User: The target is a YtkA-like domain-containing protein from Oceanithermus, possibly just one domain of it, and the binder is a nanobody.

Target sequence: MRSAALFVTLVLLLAACKPTKAEPLDADVSITPWPPQVRPSLIAVRIPASLDVVSVKVVGDMTHAGMIPVEAEASRDEDGVWRVRDFDLNMRGDWILTVTAKDRQGKKYVKEVRFTIR

Starting nanobody: QVQLVETGGGLVQPGGSLRLSCTASGFDFDFYSMNWVRQAPGKGLEWLSGITGIVGRPYYADSVKGRFTISRDNAKNTLYLQMNSLQPDDTAVYFCAKASPFIFRGGRLGALDIWGQGTQVTVSS

This is the structural model for those sequences.
């Protein structure tokens, strides 16, 4: 009886410690045109098929600016590449693109891409 | 059904503090950026702060930087706004809002597709 109670307590502790974390995303990310400019741009994300990704989100922000980040879901094209067309790179300065992929089980993978628009 | 519900508003004296909460349901909360927006009496909507999804990077309008702190608890599907040093000009209805999956040019409020009903904050002696 005491061993079963301890087991239940351990399970409850594990269930209560479910932090939302992401693993690194194994992807190639490209921005067109390159070098990046203040204009609507193509973001292309190439992800290994083995990850079984079903959703991709791209968020662009600049930590120094008082702006709402640019955020869009990418579409998976027939060639298997995830694209956001007309991503609004709207400001000069230091950008961070955060690419989040979600697989069929809901697991999340993240890659950050840093660049500067001069 | 997608729903955002704000709580924590109320009456507070100048210089006081409040923490707003926004509970989300019906969507994959940590996949989307979340935002706080307010509307003062007789005024338009003012974007205050946002926080990215699973990474949780916060960003602020200059008008509230240093006084307000946005945070999220993705395990509880809850967004927070800690408001300090409140002044009468902070009197407004405060809304939480979810980022749209569609692109909008410029940092426009049109990039926010689901809104809560709002919670009233009143700063008065």

What is the site like?

Expert: It spans several strands and nearby loops, mixing charged target residues such as Lys57, Asp61, Glu71 and Lys108 with nonpolar ones such as Ile68 and Pro69. The structures are computed, and every verdict on binding comes from a predicted interface score, not a measurement. Numbering is sequential along each chain, without an antibody scheme. Each candidate is compared with the template, the best design so far.

User: What does Arg108 to Ser do in the binder's CDR3?

Expert: It outperforms the starting design in silico and becomes the template. Both side chains only graze target Ile68, and binder Arg105 loses its contact with target Pro40, so the contacts do not explain the gain.

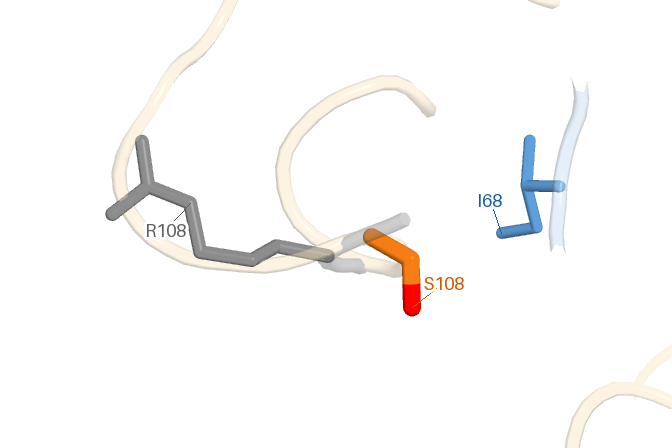
Arg108 to Ser beside target Ile68, with the old side chain gray, the new one orange and the target blue. Only one of the repeated predictions is pictured each time, with dashes for its possible hydrogen bonds; the text counts only contacts that most of the models share.

User: What about Ser33 to Asn in CDR1, with Ser100 to Arg and Phe102 to Arg in CDR3?

Expert: This candidate is far inferior by the score. In the template, Ser33 hydrogen-bonds to target Glu71 through both backbone and side chain, while the other two brush that glutamate. No reliable placement emerges for the candidate, and no single substitution can be blamed.

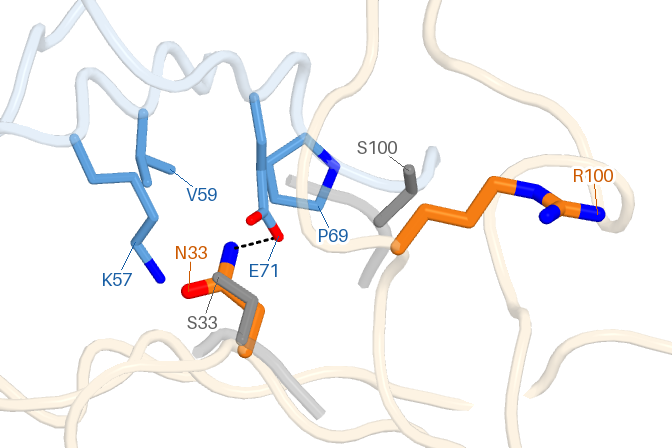
Ser33 to Asn and Ser100 to Arg, with target Lys57, Val59, Pro69 and Glu71.

User: And Ala99 to Pro in CDR3?

Expert: It underperforms in silico. Either residue rests against target Glu71, but binder Val55 loses contact with target Val110. Proline may constrain the backbone in a way felt elsewhere.

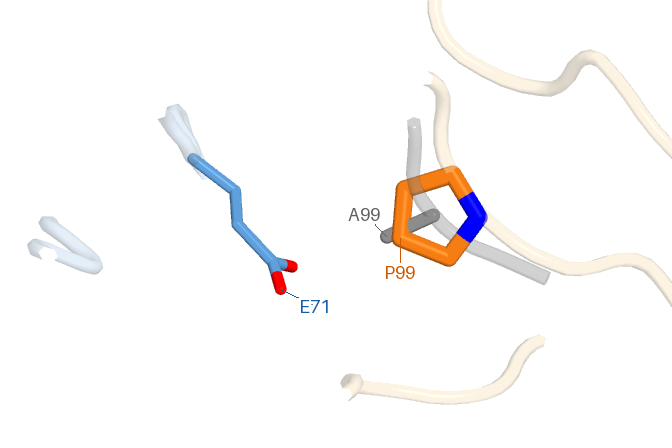
Ala99 to Pro beside target Glu71.

User: How does Pro101 to Leu fare in the same loop?

Expert: By the score, it is far inferior. Pro101 shares a backbone-to-backbone hydrogen bond with target Glu73, whereas the leucine candidate cannot be placed with confidence.

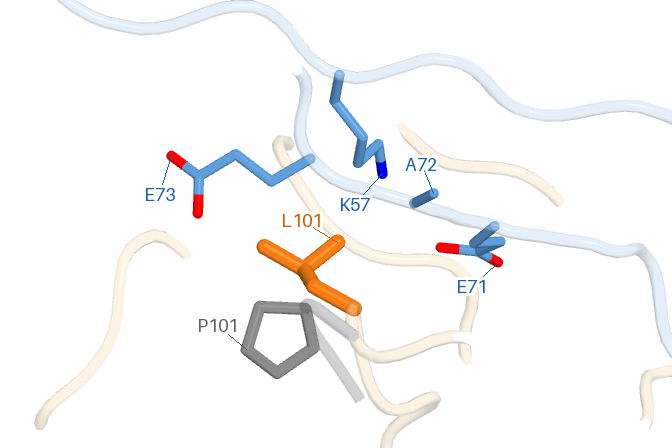
Pro101 to Leu, with target Lys57, Glu71, Ala72 and Glu73.

User: And Pro101 to Asn?

Expert: It underperforms heavily in silico. Asparagine keeps the backbone bond to target Glu73, adding another hydrogen bond and packing there. Yet binder Ser33 loses its backbone bond to target Glu71, and framework Trp47 leaves target Gly66 and Met67. Both replacements suggest that proline's rigid ring holds CDR3 in a useful shape.

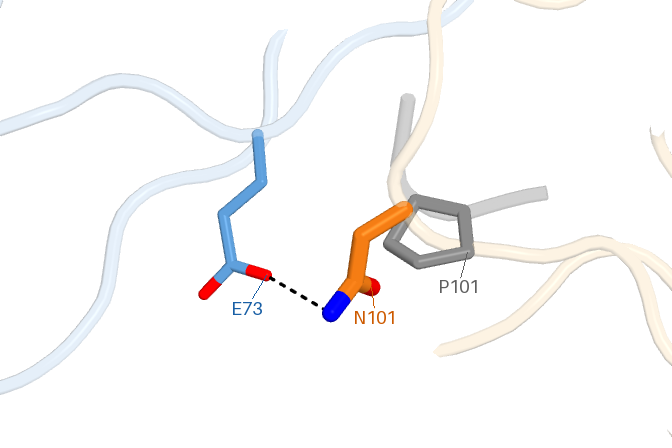
Pro101 to Asn beside target Glu73.

User: What happens with Phe31 to Tyr, Tyr32 to Lys and Asn35 to Phe in CDR1?

Expert: The combination is far inferior by the score. In the template, Phe31 lies against target Ser55, Lys57, Thr100 and Lys108, Tyr32 leans on target Lys57, and Asn35 skims target Ile68. The candidate has no dependable pose. The new lysine might repel target Lys57, but its effect is not isolated.

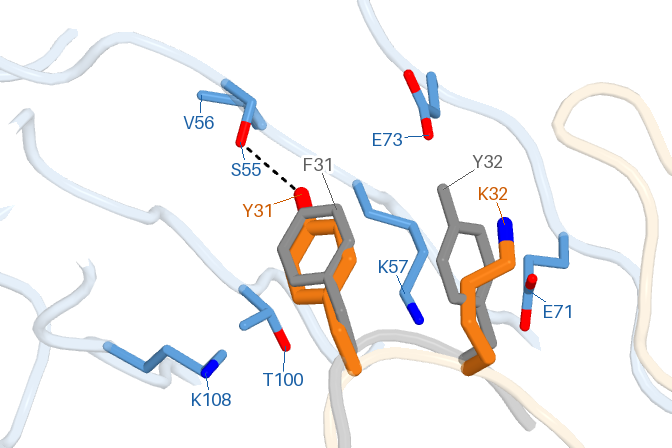
Phe31 to Tyr and Tyr32 to Lys, with target residues including Ser55, Lys57, Thr100 and Lys108.

User: What about Ser33 to Ala alone?

Expert: In silico it underperforms by a wide margin, with no convincing pose. Alanine lacks the hydroxyl that bonds to target Glu71, which suggests that this small polar contact helps anchor the binder.

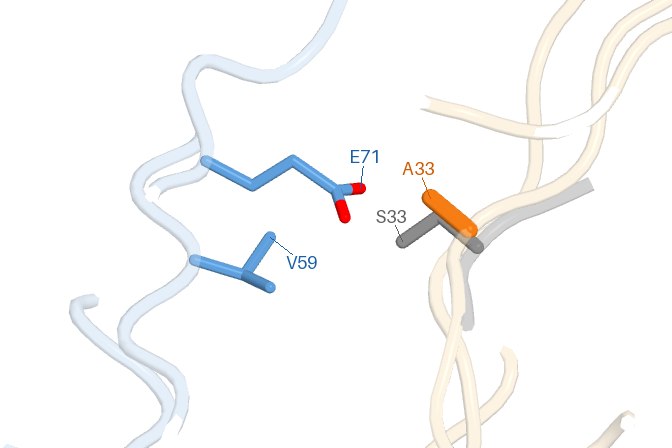
Ser33 to Ala, with target Val59 and Glu71.

User: And Tyr32 to Val, Arg57 to Tyr and Ser100 to Val, one in each CDR?

Expert: Together they are far inferior by the score. Binder Arg57 forms salt bridges with target Asp61 and Glu112, hydrogen-bonds to Thr98 and touches Ile96; tyrosine only packs and hydrogen-bonds with Asp61. Val32 hardly reaches target Lys57, Val100 has no stable contact, and the pose shifts. Losing the charge pairing plausibly contributes, though the effects cannot be separated.

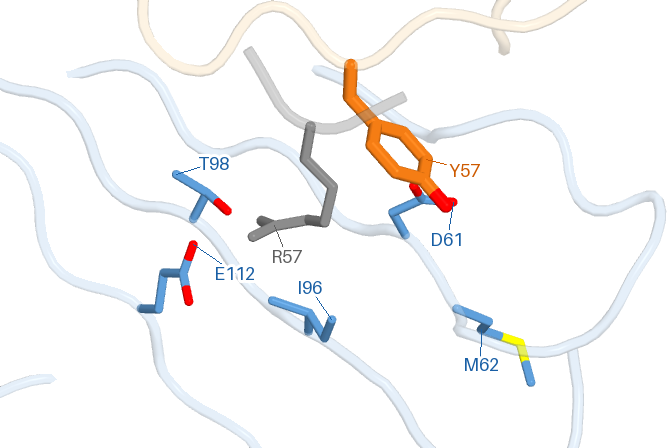
Arg57 to Tyr, with target Asp61, Met62, Ile96, Thr98 and Glu112.

User: What about Thr52 to Val in CDR2, with Ile103 to Tyr and Phe104 to Arg in CDR3?

Expert: This candidate is superior by the score, and all three substitutions enter the template. Thr52 only brushes target Val59 and Asp61, while valine packs against target Thr98. Tyr103 gives up isoleucine's contacts with target Ala72, Val84 and Phe87 and just grazes Glu71. Arg104, replacing a phenylalanine with no steady partner, meets target Ala72 and hydrogen-bonds to the backbone of target Arg85. Binder Gly107 also gains a backbone bond to target Ile68. The credit belongs to the set.

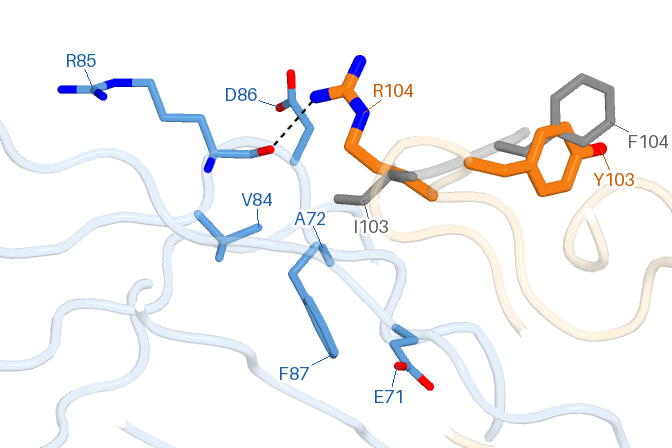
Phe104 to Arg and Ile103 to Tyr, with target residues including Glu71, Ala72, Val84, Arg85 and Phe87.

User: And Ser33 to Ala, Val52 to Thr and Arg104 to Phe?

Expert: They underperform severely in silico, leaving no trustworthy pose. The side chains meeting target Glu71, Thr98 and Arg85 all change. Ser33 to Ala alone has a similar effect on the earlier template, so this says little about the two reversions.

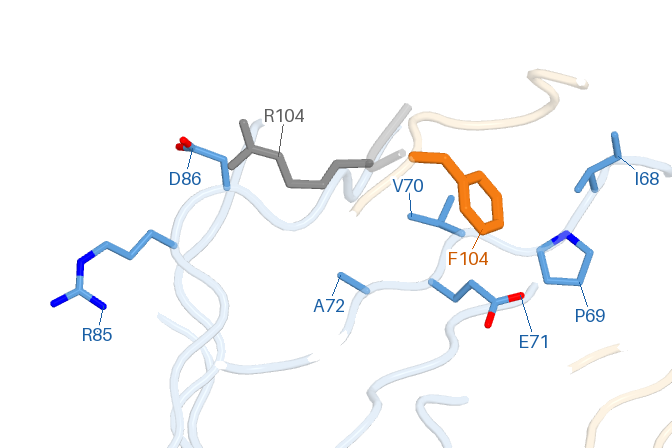
Arg104 to Phe, with target residues including Glu71, Ala72, Arg85 and Asp86.

User: What does Asp30 to Pro do in CDR1?

Expert: It is inferior by the score. Aspartate forms a salt bridge with target Lys108, which proline scarcely touches, and binder Ile54 also loses that lysine. A negative charge appears useful here.

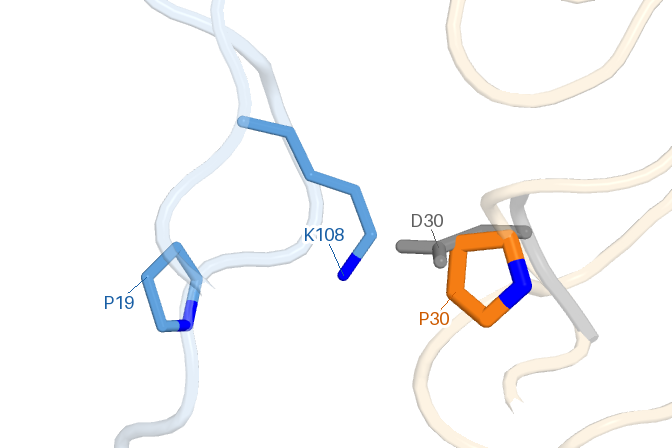
Asp30 to Pro, with target Pro19 and Lys108.

User: And Tyr32 to Val on its own?

Expert: It underperforms the template in silico. The tyrosine lies against target Lys57, which the shorter valine hardly reaches, and binder Ser33 loses its backbone bond to target Glu71. The ring may also steady its neighbor.

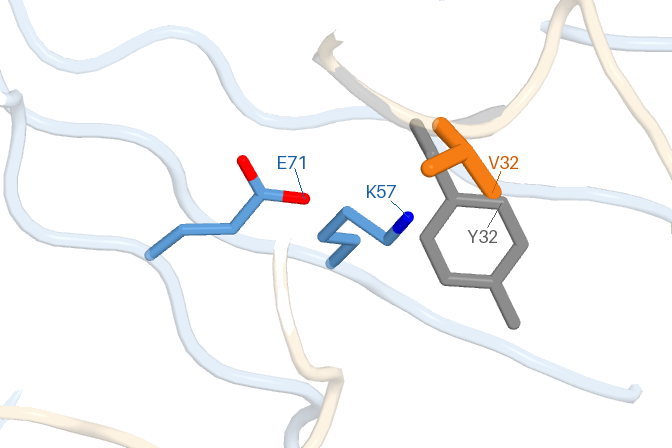
Tyr32 to Val, with target Lys57 and Glu71.

User: How about Phe31 to Trp?

Expert: It is about level by the score, so Phe31 stays. Tryptophan keeps phenylalanine's contacts, reaches target Val56, Ala101 and Lys102, and hydrogen-bonds to target Glu73. However, binder Tyr32 loses target Lys57 and binder Ile54 loses target Lys21, perhaps cancelling the gains.

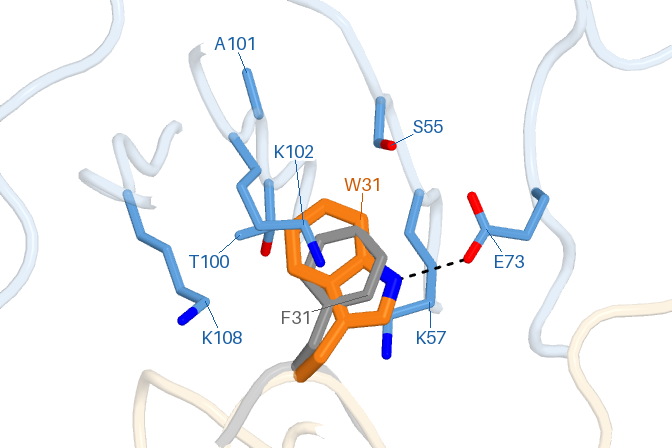
Phe31 to Trp, with target residues including Lys57, Glu73, Ala101 and Lys102.

User: What about Ser33 to His?

Expert: The score puts it far below the template. Histidine sits against target Pro69 but loses both hydrogen bonds to target Glu71, again suggesting that serine's small hydroxyl suits this spot.

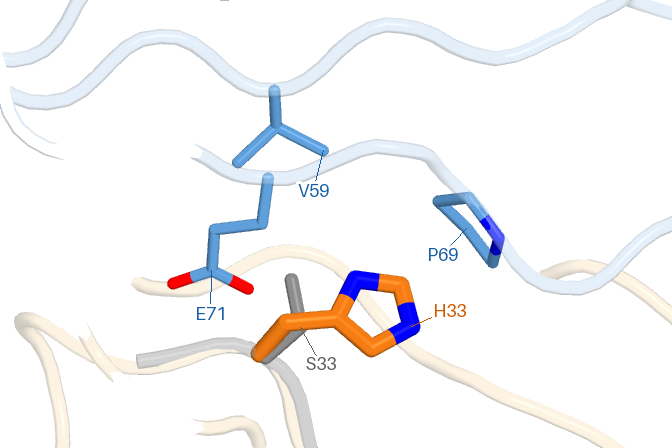
Ser33 to His, with target Val59, Pro69 and Glu71.

User: And Phe31 to Ile?

Expert: It underperforms sharply in silico. Isoleucine still touches target Lys57 and Lys108, but loses Ser55, Thr100 and the backbone hydrogen bond to Lys57. Since tryptophan is tolerated, this surface seems to prefer a broad aromatic ring to a branched chain.

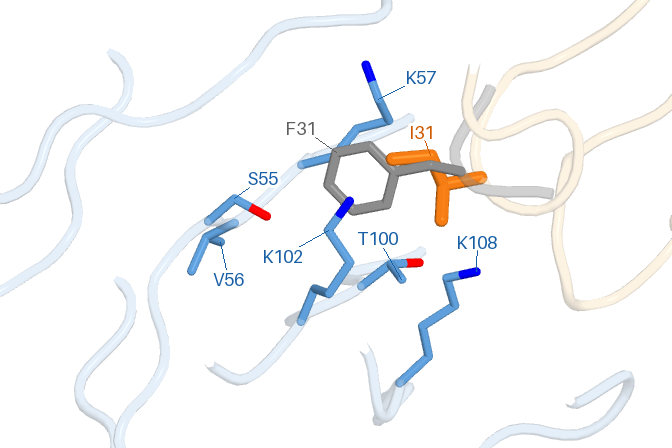
Phe31 to Ile, with target residues including Ser55, Lys57, Thr100 and Lys108.

User: What does Tyr59 to Met do in CDR2?

Expert: It outperforms the template in silico and is kept. Methionine retains the contact with target Pro69 and adds target Asp61, although binder Gly107 loses its backbone bond to target Ile68. The flexible chain may fit here more easily than the ring.

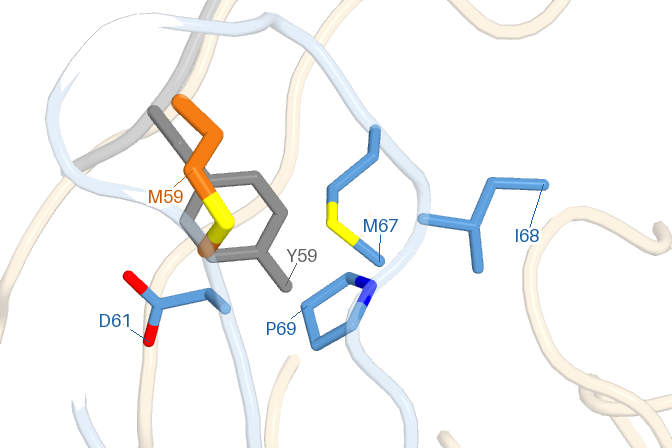
Tyr59 to Met, with target Asp61, Met67, Ile68 and Pro69.

User: Which design is best overall, and what does this target want from a binder?

Expert: The best carries Thr52 to Val, Tyr59 to Met, Ile103 to Tyr, Phe104 to Arg and Arg108 to Ser. It is far superior to the start by the score, with a confidently predicted interface.

Final nanobody: QVQLVETGGGLVQPGGSLRLSCTASGFDFDFYSMNWVRQAPGKGLEWLSGIVGIVGRPMYADSVKGRFTISRDNAKNTLYLQMNSLQPDDTAVYFCAKASPFYRRGGSLGALDIWGQGTQVTVSS

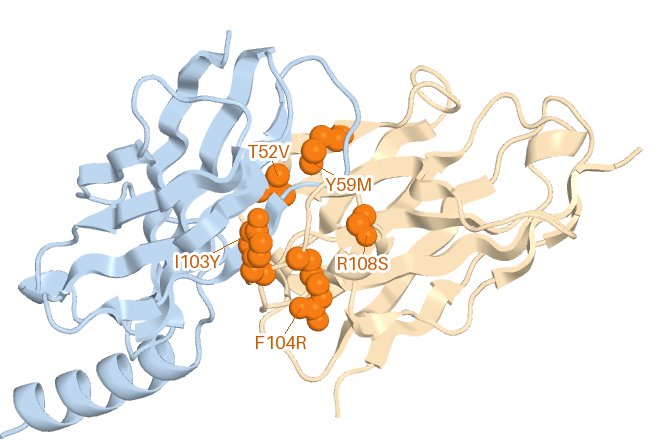
The final complex, with the target pale blue, the binder pale orange and side chains that differ from the start as orange spheres.

In CDR1, the predictions favor acidic Asp28 and Asp30 facing the target's lysines, an aromatic ring at position 31, Tyr32 against target Lys57, and Ser33 bonded to target Glu71. In CDR2, they favor flexible Met59 and designs that keep positive Arg57 between target Asp61 and Glu112. Binder Val52, Tyr103 and Arg104 are favored as a group. Framework Trp47 covers the target loop from Gly66 to Ile68, though neither it nor Asp28 is varied.

The predictions argue against replacing binder Ser33 or Pro101, putting proline at 30 or 99, or trading the rings at 31 and 32 for branched chains. They also show that extra contacts at one position need not help when others are lost nearby.